Q: The target is a cupin type-2 domain-containing protein from Actinomycetes, possibly just one domain of it: MIGMRIAGGLLAVATLTAATACSTSDQTTHAKGTTAATASPAAMASSRPTETLKPLLQQALPNVKGKTFTSAIVDFPPNASALPHRHGKAFVYAYVLEGTVRSKLDDKPVTTYHQGENWVEQPGAHHVLTENVSSTKPAKLLVVFVSNTGDKLKVDDPKS

The starting design is an 86-residue minibinder: QSEEDSKKFMRVLYNIIYLLPEAGKTKNVRKARREMRPDMEALEKFAAEADDEEDEQGTLRIIQFVRDFLKIKAKIAREERAAAAQ

Predicted complex (target, then binder):
């Protein structure tokens, strides 16, 4: 277990070094926190992490030609947000394995879902918002798609 | 034959999927398993009556996913009870 570096003392020194670095720019940032926030939030807003999907089972339905059952894990890193999208003609079931997400389907209100909660998305639904509410903790979904075989499971909205 | 079987299979699958929200309630995983039993038996019958091994195994994989997911729900329900006790 030599691979675990004890960074605690260095992090404390890095904190003190951040105070020293703050002395060179403290005059501007100390006077206006909005400048740092403008630079950081604007960059993060345009480059928020996106979710990733890892398939678990992808199975053509034996008695339903042209339909496929897909289960997957969808991982939302801290601060992650999915682009607005549709799942085409797929039926979707989503279940929160870990963390907390906000979701907006079509014109329905934004709803917060905690671990152990779930929702469905009917074929053709527009998933306007899907995001991890935490800036520090991941969220994970277990999802099931029932789709036409060969269809893409997620199609992002076209760019305006 | 195949159209009627397709409708039955989809109905069974959707019944199972719509019972998953009931299994997500903290105390009711056992109730959900009991209520799913006719639909799980129907899937097992589809597997047993499959035309070939590929179709049989495909249905069995779906059955196994549902079983594994119910175990995951039970684990989460236990974790939520433990967290609420803090």

Where do they meet?

A: Binder helices 1 and 3 lie across target strands bearing F69, F91, Y93, Y95 and L142, bordered by the target's L61–V64 loop and Q115–Q122 stretch. Both chains have a phenylalanine at 69. All structures and binding effects here are computed predictions, not experimental measurements.

Q: Binder Y14 rests on target F91, and binder F69 on target Y93, Y95 and L142. What does Y14F/F69G do?

A: Predicted affinity falls sharply. F14 keeps target F91 and adds V146, but G69 makes no lasting contact, and binder I62 loses target F69. Removing the ring at 69 probably leaves a cavity, though neither substitution is tested alone.

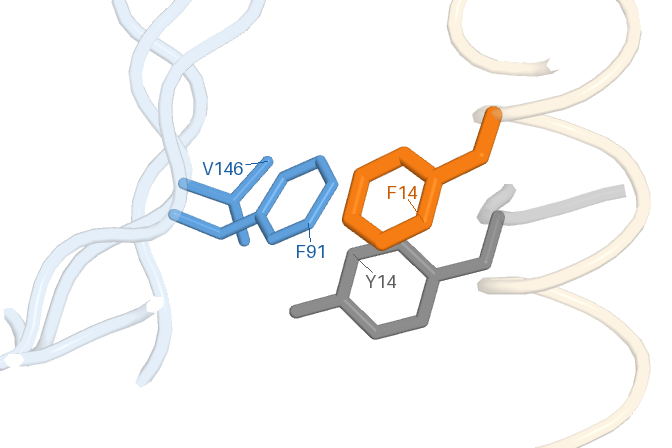
Y14F beside target F91 and V146, with the old side chain gray, the new one orange and target residues blue. Here and below, any dashes link polar atoms that lie close in one sampled model; the text goes by what most predictions agree on, which may be fewer bonds.

Q: What about I72K/K73R, where I72 grazes target L97 and K73 grazes target Y95?

A: This mutant scores far below the start. It has no reliable modelled placement, so contacts cannot explain why.

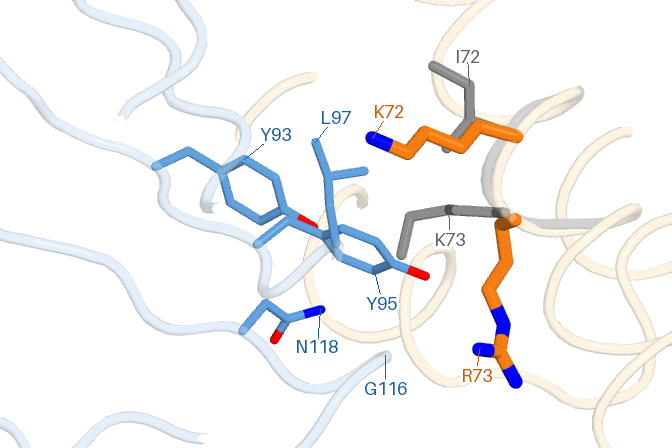
I72K/K73R laid onto the earlier pose, near target Y93, Y95 and L97.

Q: G58 lies just within reach of target Q59 and P62. How does G58L/F69A fare, again replacing the ring against the target's tyrosines?

A: It is predicted to be strongly deleterious, and its position on the target is uncertain. Alanine may leave a gap, or leucine may crowd a spot where glycine fits.

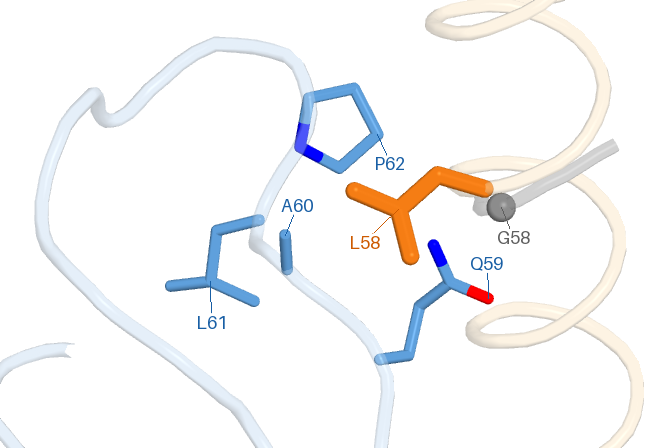
G58L laid onto the earlier pose, near target Q59, L61 and P62.

Q: D55 sits against target P62, while K73 only brushes target Y95. What happens with D55E/K73M?

A: Predicted affinity rises, making this the best design so far. E55 keeps target P62, and M73 settles against target Y95. An uncharged, flexible methionine plausibly suits that aromatic ring better than lysine, although either substitution could contribute.

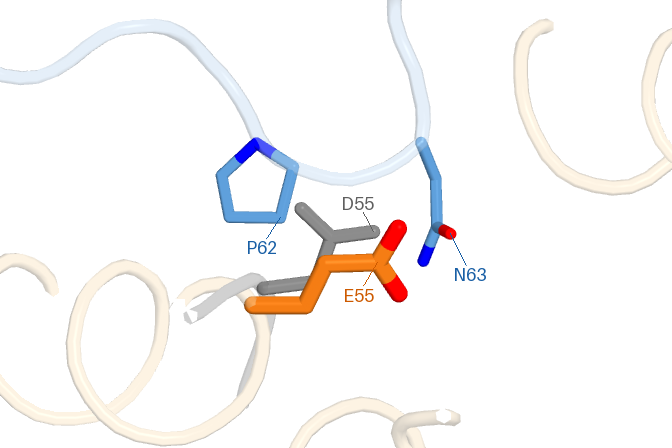
D55E beside target P62 and N63.

Q: From there, what of K27N/I62M? K27 skims target G116, and I62 meets target Q59 and F69.

A: The mutant scores far below the best design so far. N27 has no stable contact, while M62 keeps both partners and adds target L61. These contacts do not account for so large a drop.

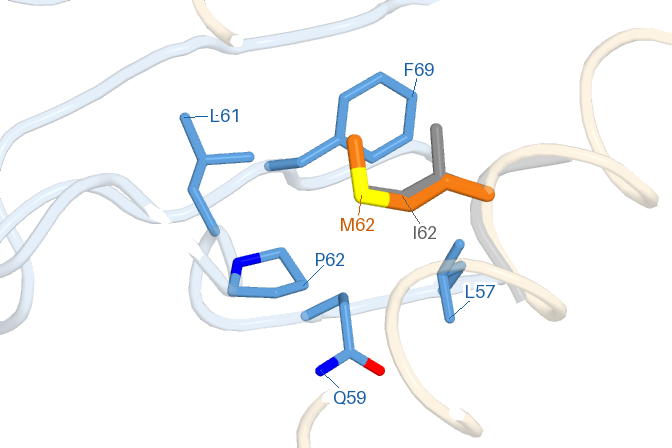
I62M near target Q59, L61 and F69, with the old binder laid onto the new pose.

Q: And E55I/F69V, replacing the contact with target P62 and the ring on target Y93, Y95 and L142?

A: Predicted affinity falls steeply. I55 retains target P62, but V69 reaches only target L142. Binder I17 also loses target F91, and binder I76 loses target Y95 and Q115. Valine seems too short to span the patch.

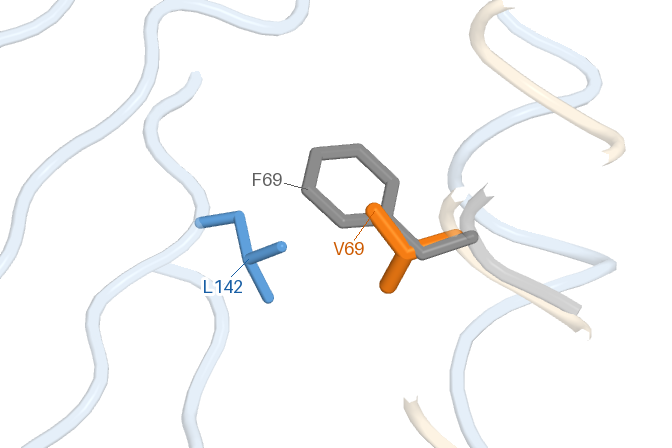
F69V beside target L142, with the old binder laid onto the new pose.

Q: L20 leans on target Y93, and E55 on target P62. How does L20F/E55N compare?

A: It scores above the best design so far and replaces it. F20 keeps target Y93 and forms a backbone hydrogen bond to target N118. N55 stays on target P62 and hydrogen-bonds to N63 beside it. Aromatic packing, the added bonds or both may help.

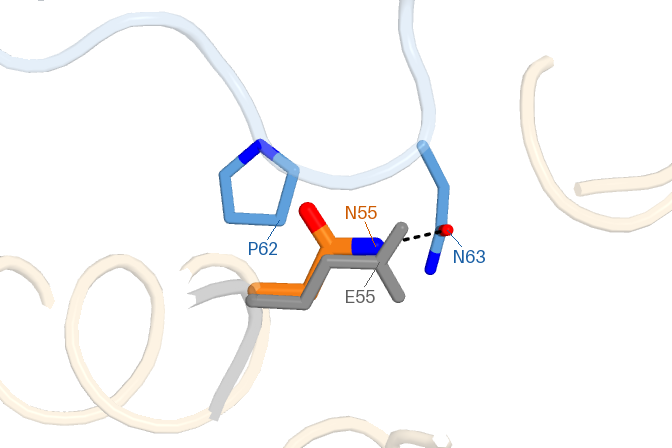
E55N beside target P62 and N63, with the old binder laid onto the new pose.

Q: T59 hardly reaches target P62, and binder F69 covers the target's tyrosine patch. What comes of T59K/F69L?

A: The pair is predicted to be highly deleterious, with no dependable bound arrangement. Branched leucine may fit poorly where a flat ring sits, but the new charge could also be responsible.

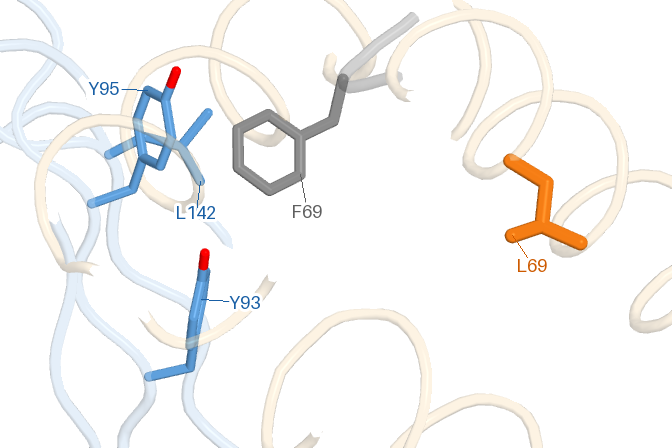
F69L laid onto the earlier pose, near target Y93, Y95 and L142.

Q: L13 nestles against target L61 and F69, and I72 now touches target L16. What does L13A/I72F give?

A: A large fall in predicted affinity. F72 reaches target Y95 and L97, but A13 loses both partners. Binder F20 also loses its bond to target N118, and binder I76 leaves target Y95. A hole at 13 or crowding at 72 could explain it.

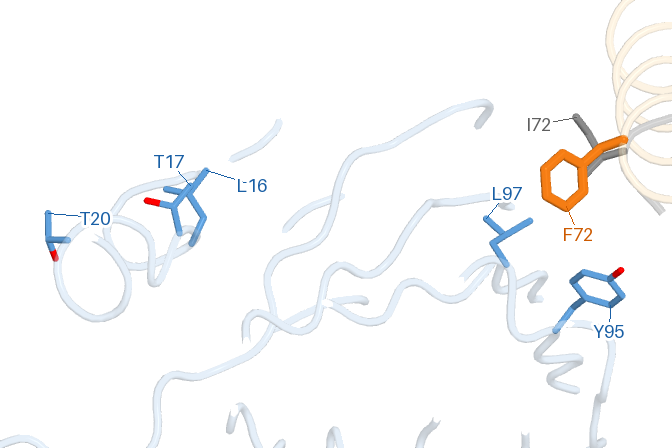
I72F among target L16, Y95 and L97.

Q: P21 touches target Y93 and makes a backbone hydrogen bond to target N118, while E80 skims target Q115 and G116. What about P21L/E80Q?

A: This mutant is predicted to be beneficial and becomes the best design so far. L21 keeps the bond and spreads across target Y93, N118, W119 and V120. Q80 hydrogen-bonds to the backbone of target Q115, and binder I17 picks up target Y93. Broader nonpolar coverage and the new bond are both plausible causes.

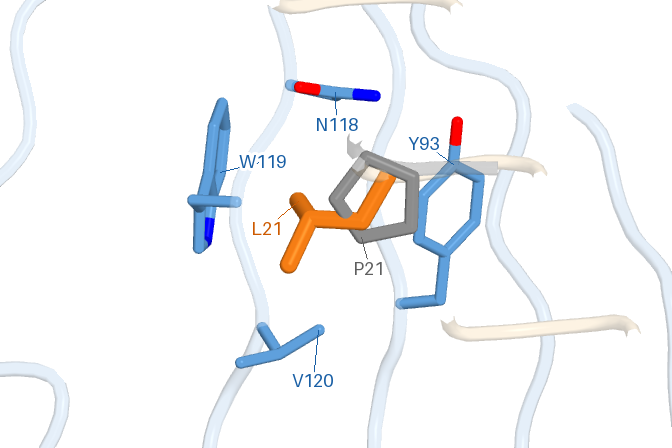
P21L against target Y93, N118, W119 and V120.

Q: With Q80 making that bond and I72 lightly touching target L97, how does I72M/Q80T do?

A: It scores about level and is not kept. M72 contacts target M1 and L97, while T80 gives up the bond. The effects may cancel, or both may be small.

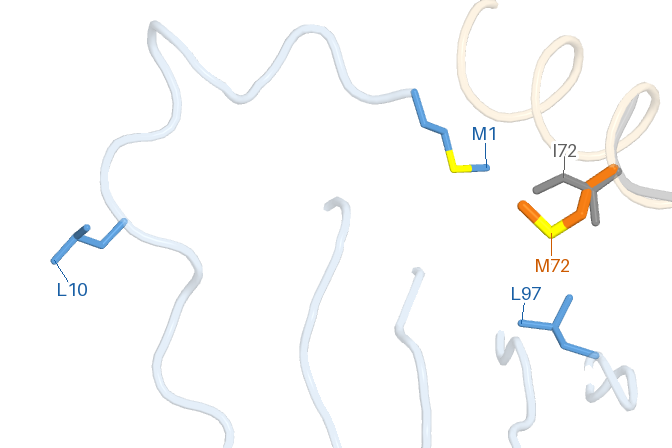
I72M near target M1, L10 and L97.

Q: K25 brushes target N118, and I62 rests on target Q59 and F69. Does K25M/I62L matter?

A: Predicted affinity hardly moves, so neither is retained. M25 remains marginal, and L62 holds target F69 but loses Q59, suggesting that this particular contact is dispensable.

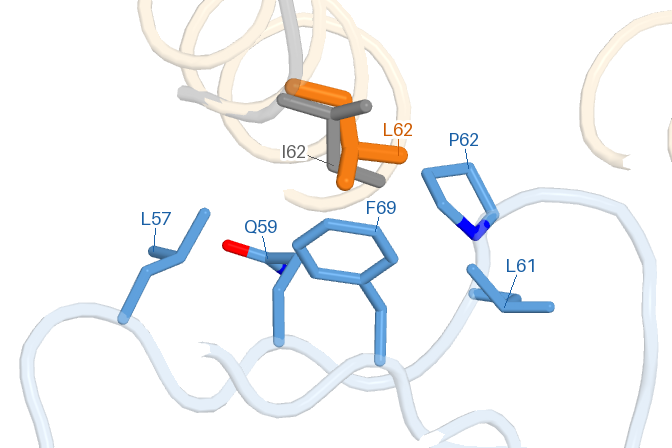
I62L near target Q59, L61 and F69.

Q: L21 spans target Y93 and N118–V120, and K27 now hydrogen-bonds to the backbone of target G116. What follows from L21F/K27R?

A: It is predicted to be neutral and is set aside. F21 trades target V120 for I6. R27 touches target G116, bonds to the backbone of target Q115 and forms a salt bridge with target E117. Binder Y18, however, loses target F91 and Q122, perhaps offsetting those gains.

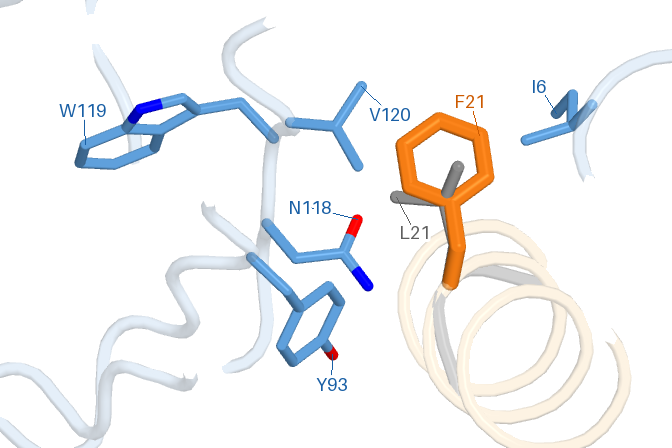
L21F near target I6, Y93 and W119, with the old binder laid onto the new pose.

Q: What if that same leucine changes along with N55, which lies on target P62, in L21D/N55S?

A: Predicted affinity is about the same, and the best design so far stands. D21 keeps target Y93, V120 and the backbone bond, while S55 scarcely reaches target P62. Binder K25 gains hydrogen bonds to target N118, which may compensate for the lost packing.

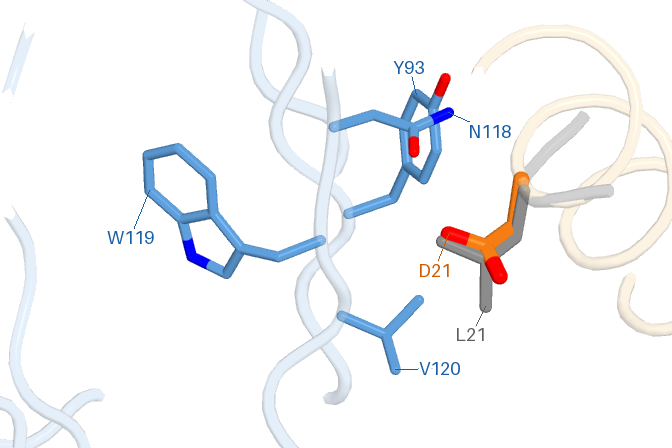
L21D beside target Y93, N118, W119 and V120.

Q: F9 covers target L61, P62 and V64, and binder F69 covers target Y93, Y95 and L142. How does F9A/F69M score?

A: Roughly even with the best design so far, which stays. A9 only grazes target N63 and V64, but M69 holds target Y95 and L142, and binder L13 gains target V146. Long, unbranched methionine can apparently fill much of the ring's space.

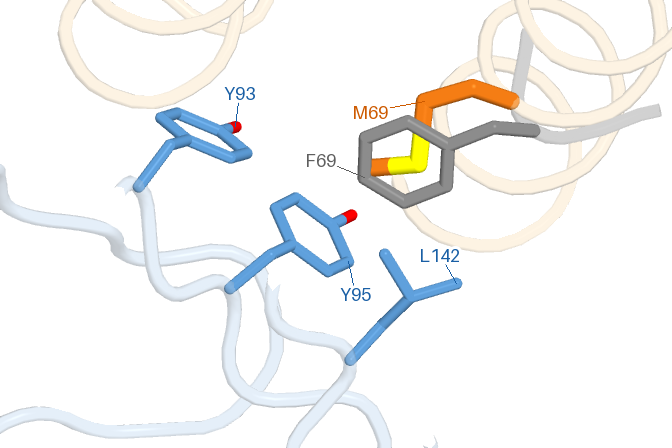
F69M against target Y93, Y95 and L142.

Q: And N55F/D68E, given that N55 touches target P62 and D68 has no regular partner on the target?

A: The prediction is neutral, and neither carries forward. F55 still meets only target P62, and E68 remains unengaged, so the extra bulk seems to add little.

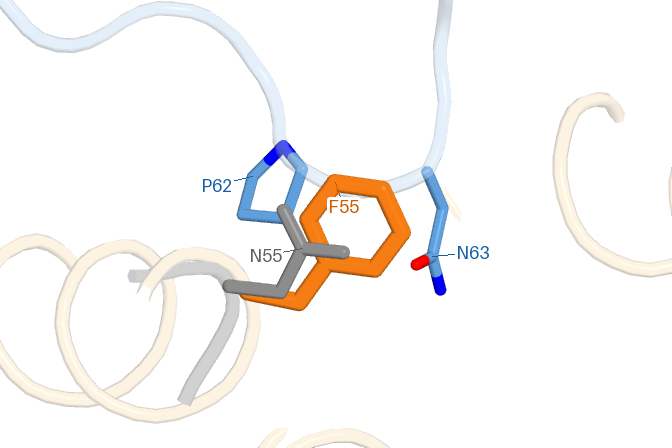
N55F beside target P62 and N63.

Q: N55L/G58T changes that P62 contact and the glycine skimming target Q59 and P62. What results?

A: Predicted affinity holds steady, so the mutant is not adopted. L55 contacts target P62 and N63, while T58 touches target P62 and hydrogen-bonds to target Q59. Binder F9, L13 and I62 lose target P62, L61 and Q59 respectively, suggesting that contacts are merely redistributed.

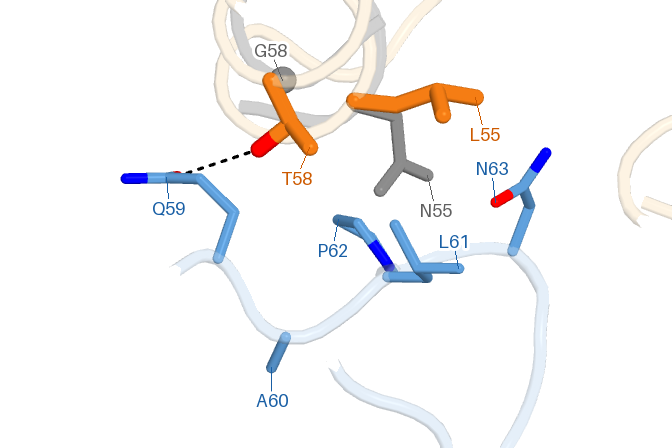
N55L/G58T along target Q59, P62 and N63.

Q: F46 makes glancing contact with target N63, as T59 does with target P62. What does F46Y/T59V do?

A: It scores much the same and is not kept. Y46 stays peripheral, and V59 engages target P62 as binder F9 loses it, probably an even exchange.

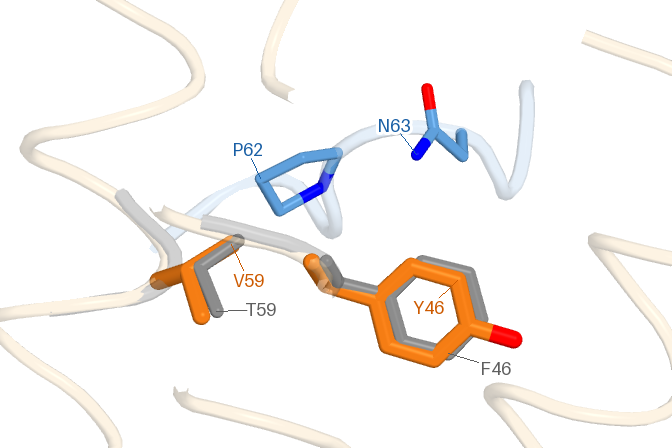
F46Y/T59V beside target P62 and N63.

Q: Which design is best overall?

A: The one carrying L20F/P21L/D55N/K73M/E80Q, which scores far above the start and has a confidently predicted interface: QSEEDSKKFMRVLYNIIYLFLEAGKTKNVRKARREMRPDMEALEKFAAEADDEENEQGTLRIIQFVRDFLKIMAKIAREQRAAAAQ

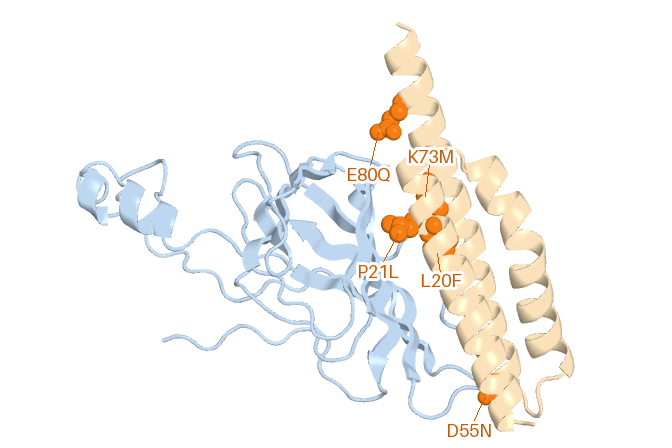
The final complex, with the target pale blue, the binder pale orange and side chains that differ from the start as orange spheres.

Q: What does this target want from a binder?

A: The predictions favor a broad nonpolar face with hydrogen bonds at its rim. On binder helix 1, L13 covers target L61 and F69, while Y14, I17 and Y18 gather around target F91, and F20 and L21 meet target Y93. On helix 3, I62 and F65 cover target F69, and binder F69, M73 and I76 surround target Y95. Binder S6, K27, R61 and Q80 supply polar links at the edges.

Binder position 69 appears to need reach, from phenylalanine or methionine, whereas 9, 21 and 55 tolerate quite different side chains. Mutants with glycine, alanine, valine or leucine at 69, alanine at 13, methionine at 62, or lysine or phenylalanine at 72 all score far lower. Those are the choices to avoid, though each comes with a second substitution that may share the blame. New contacts seem to offer little when they displace existing ones.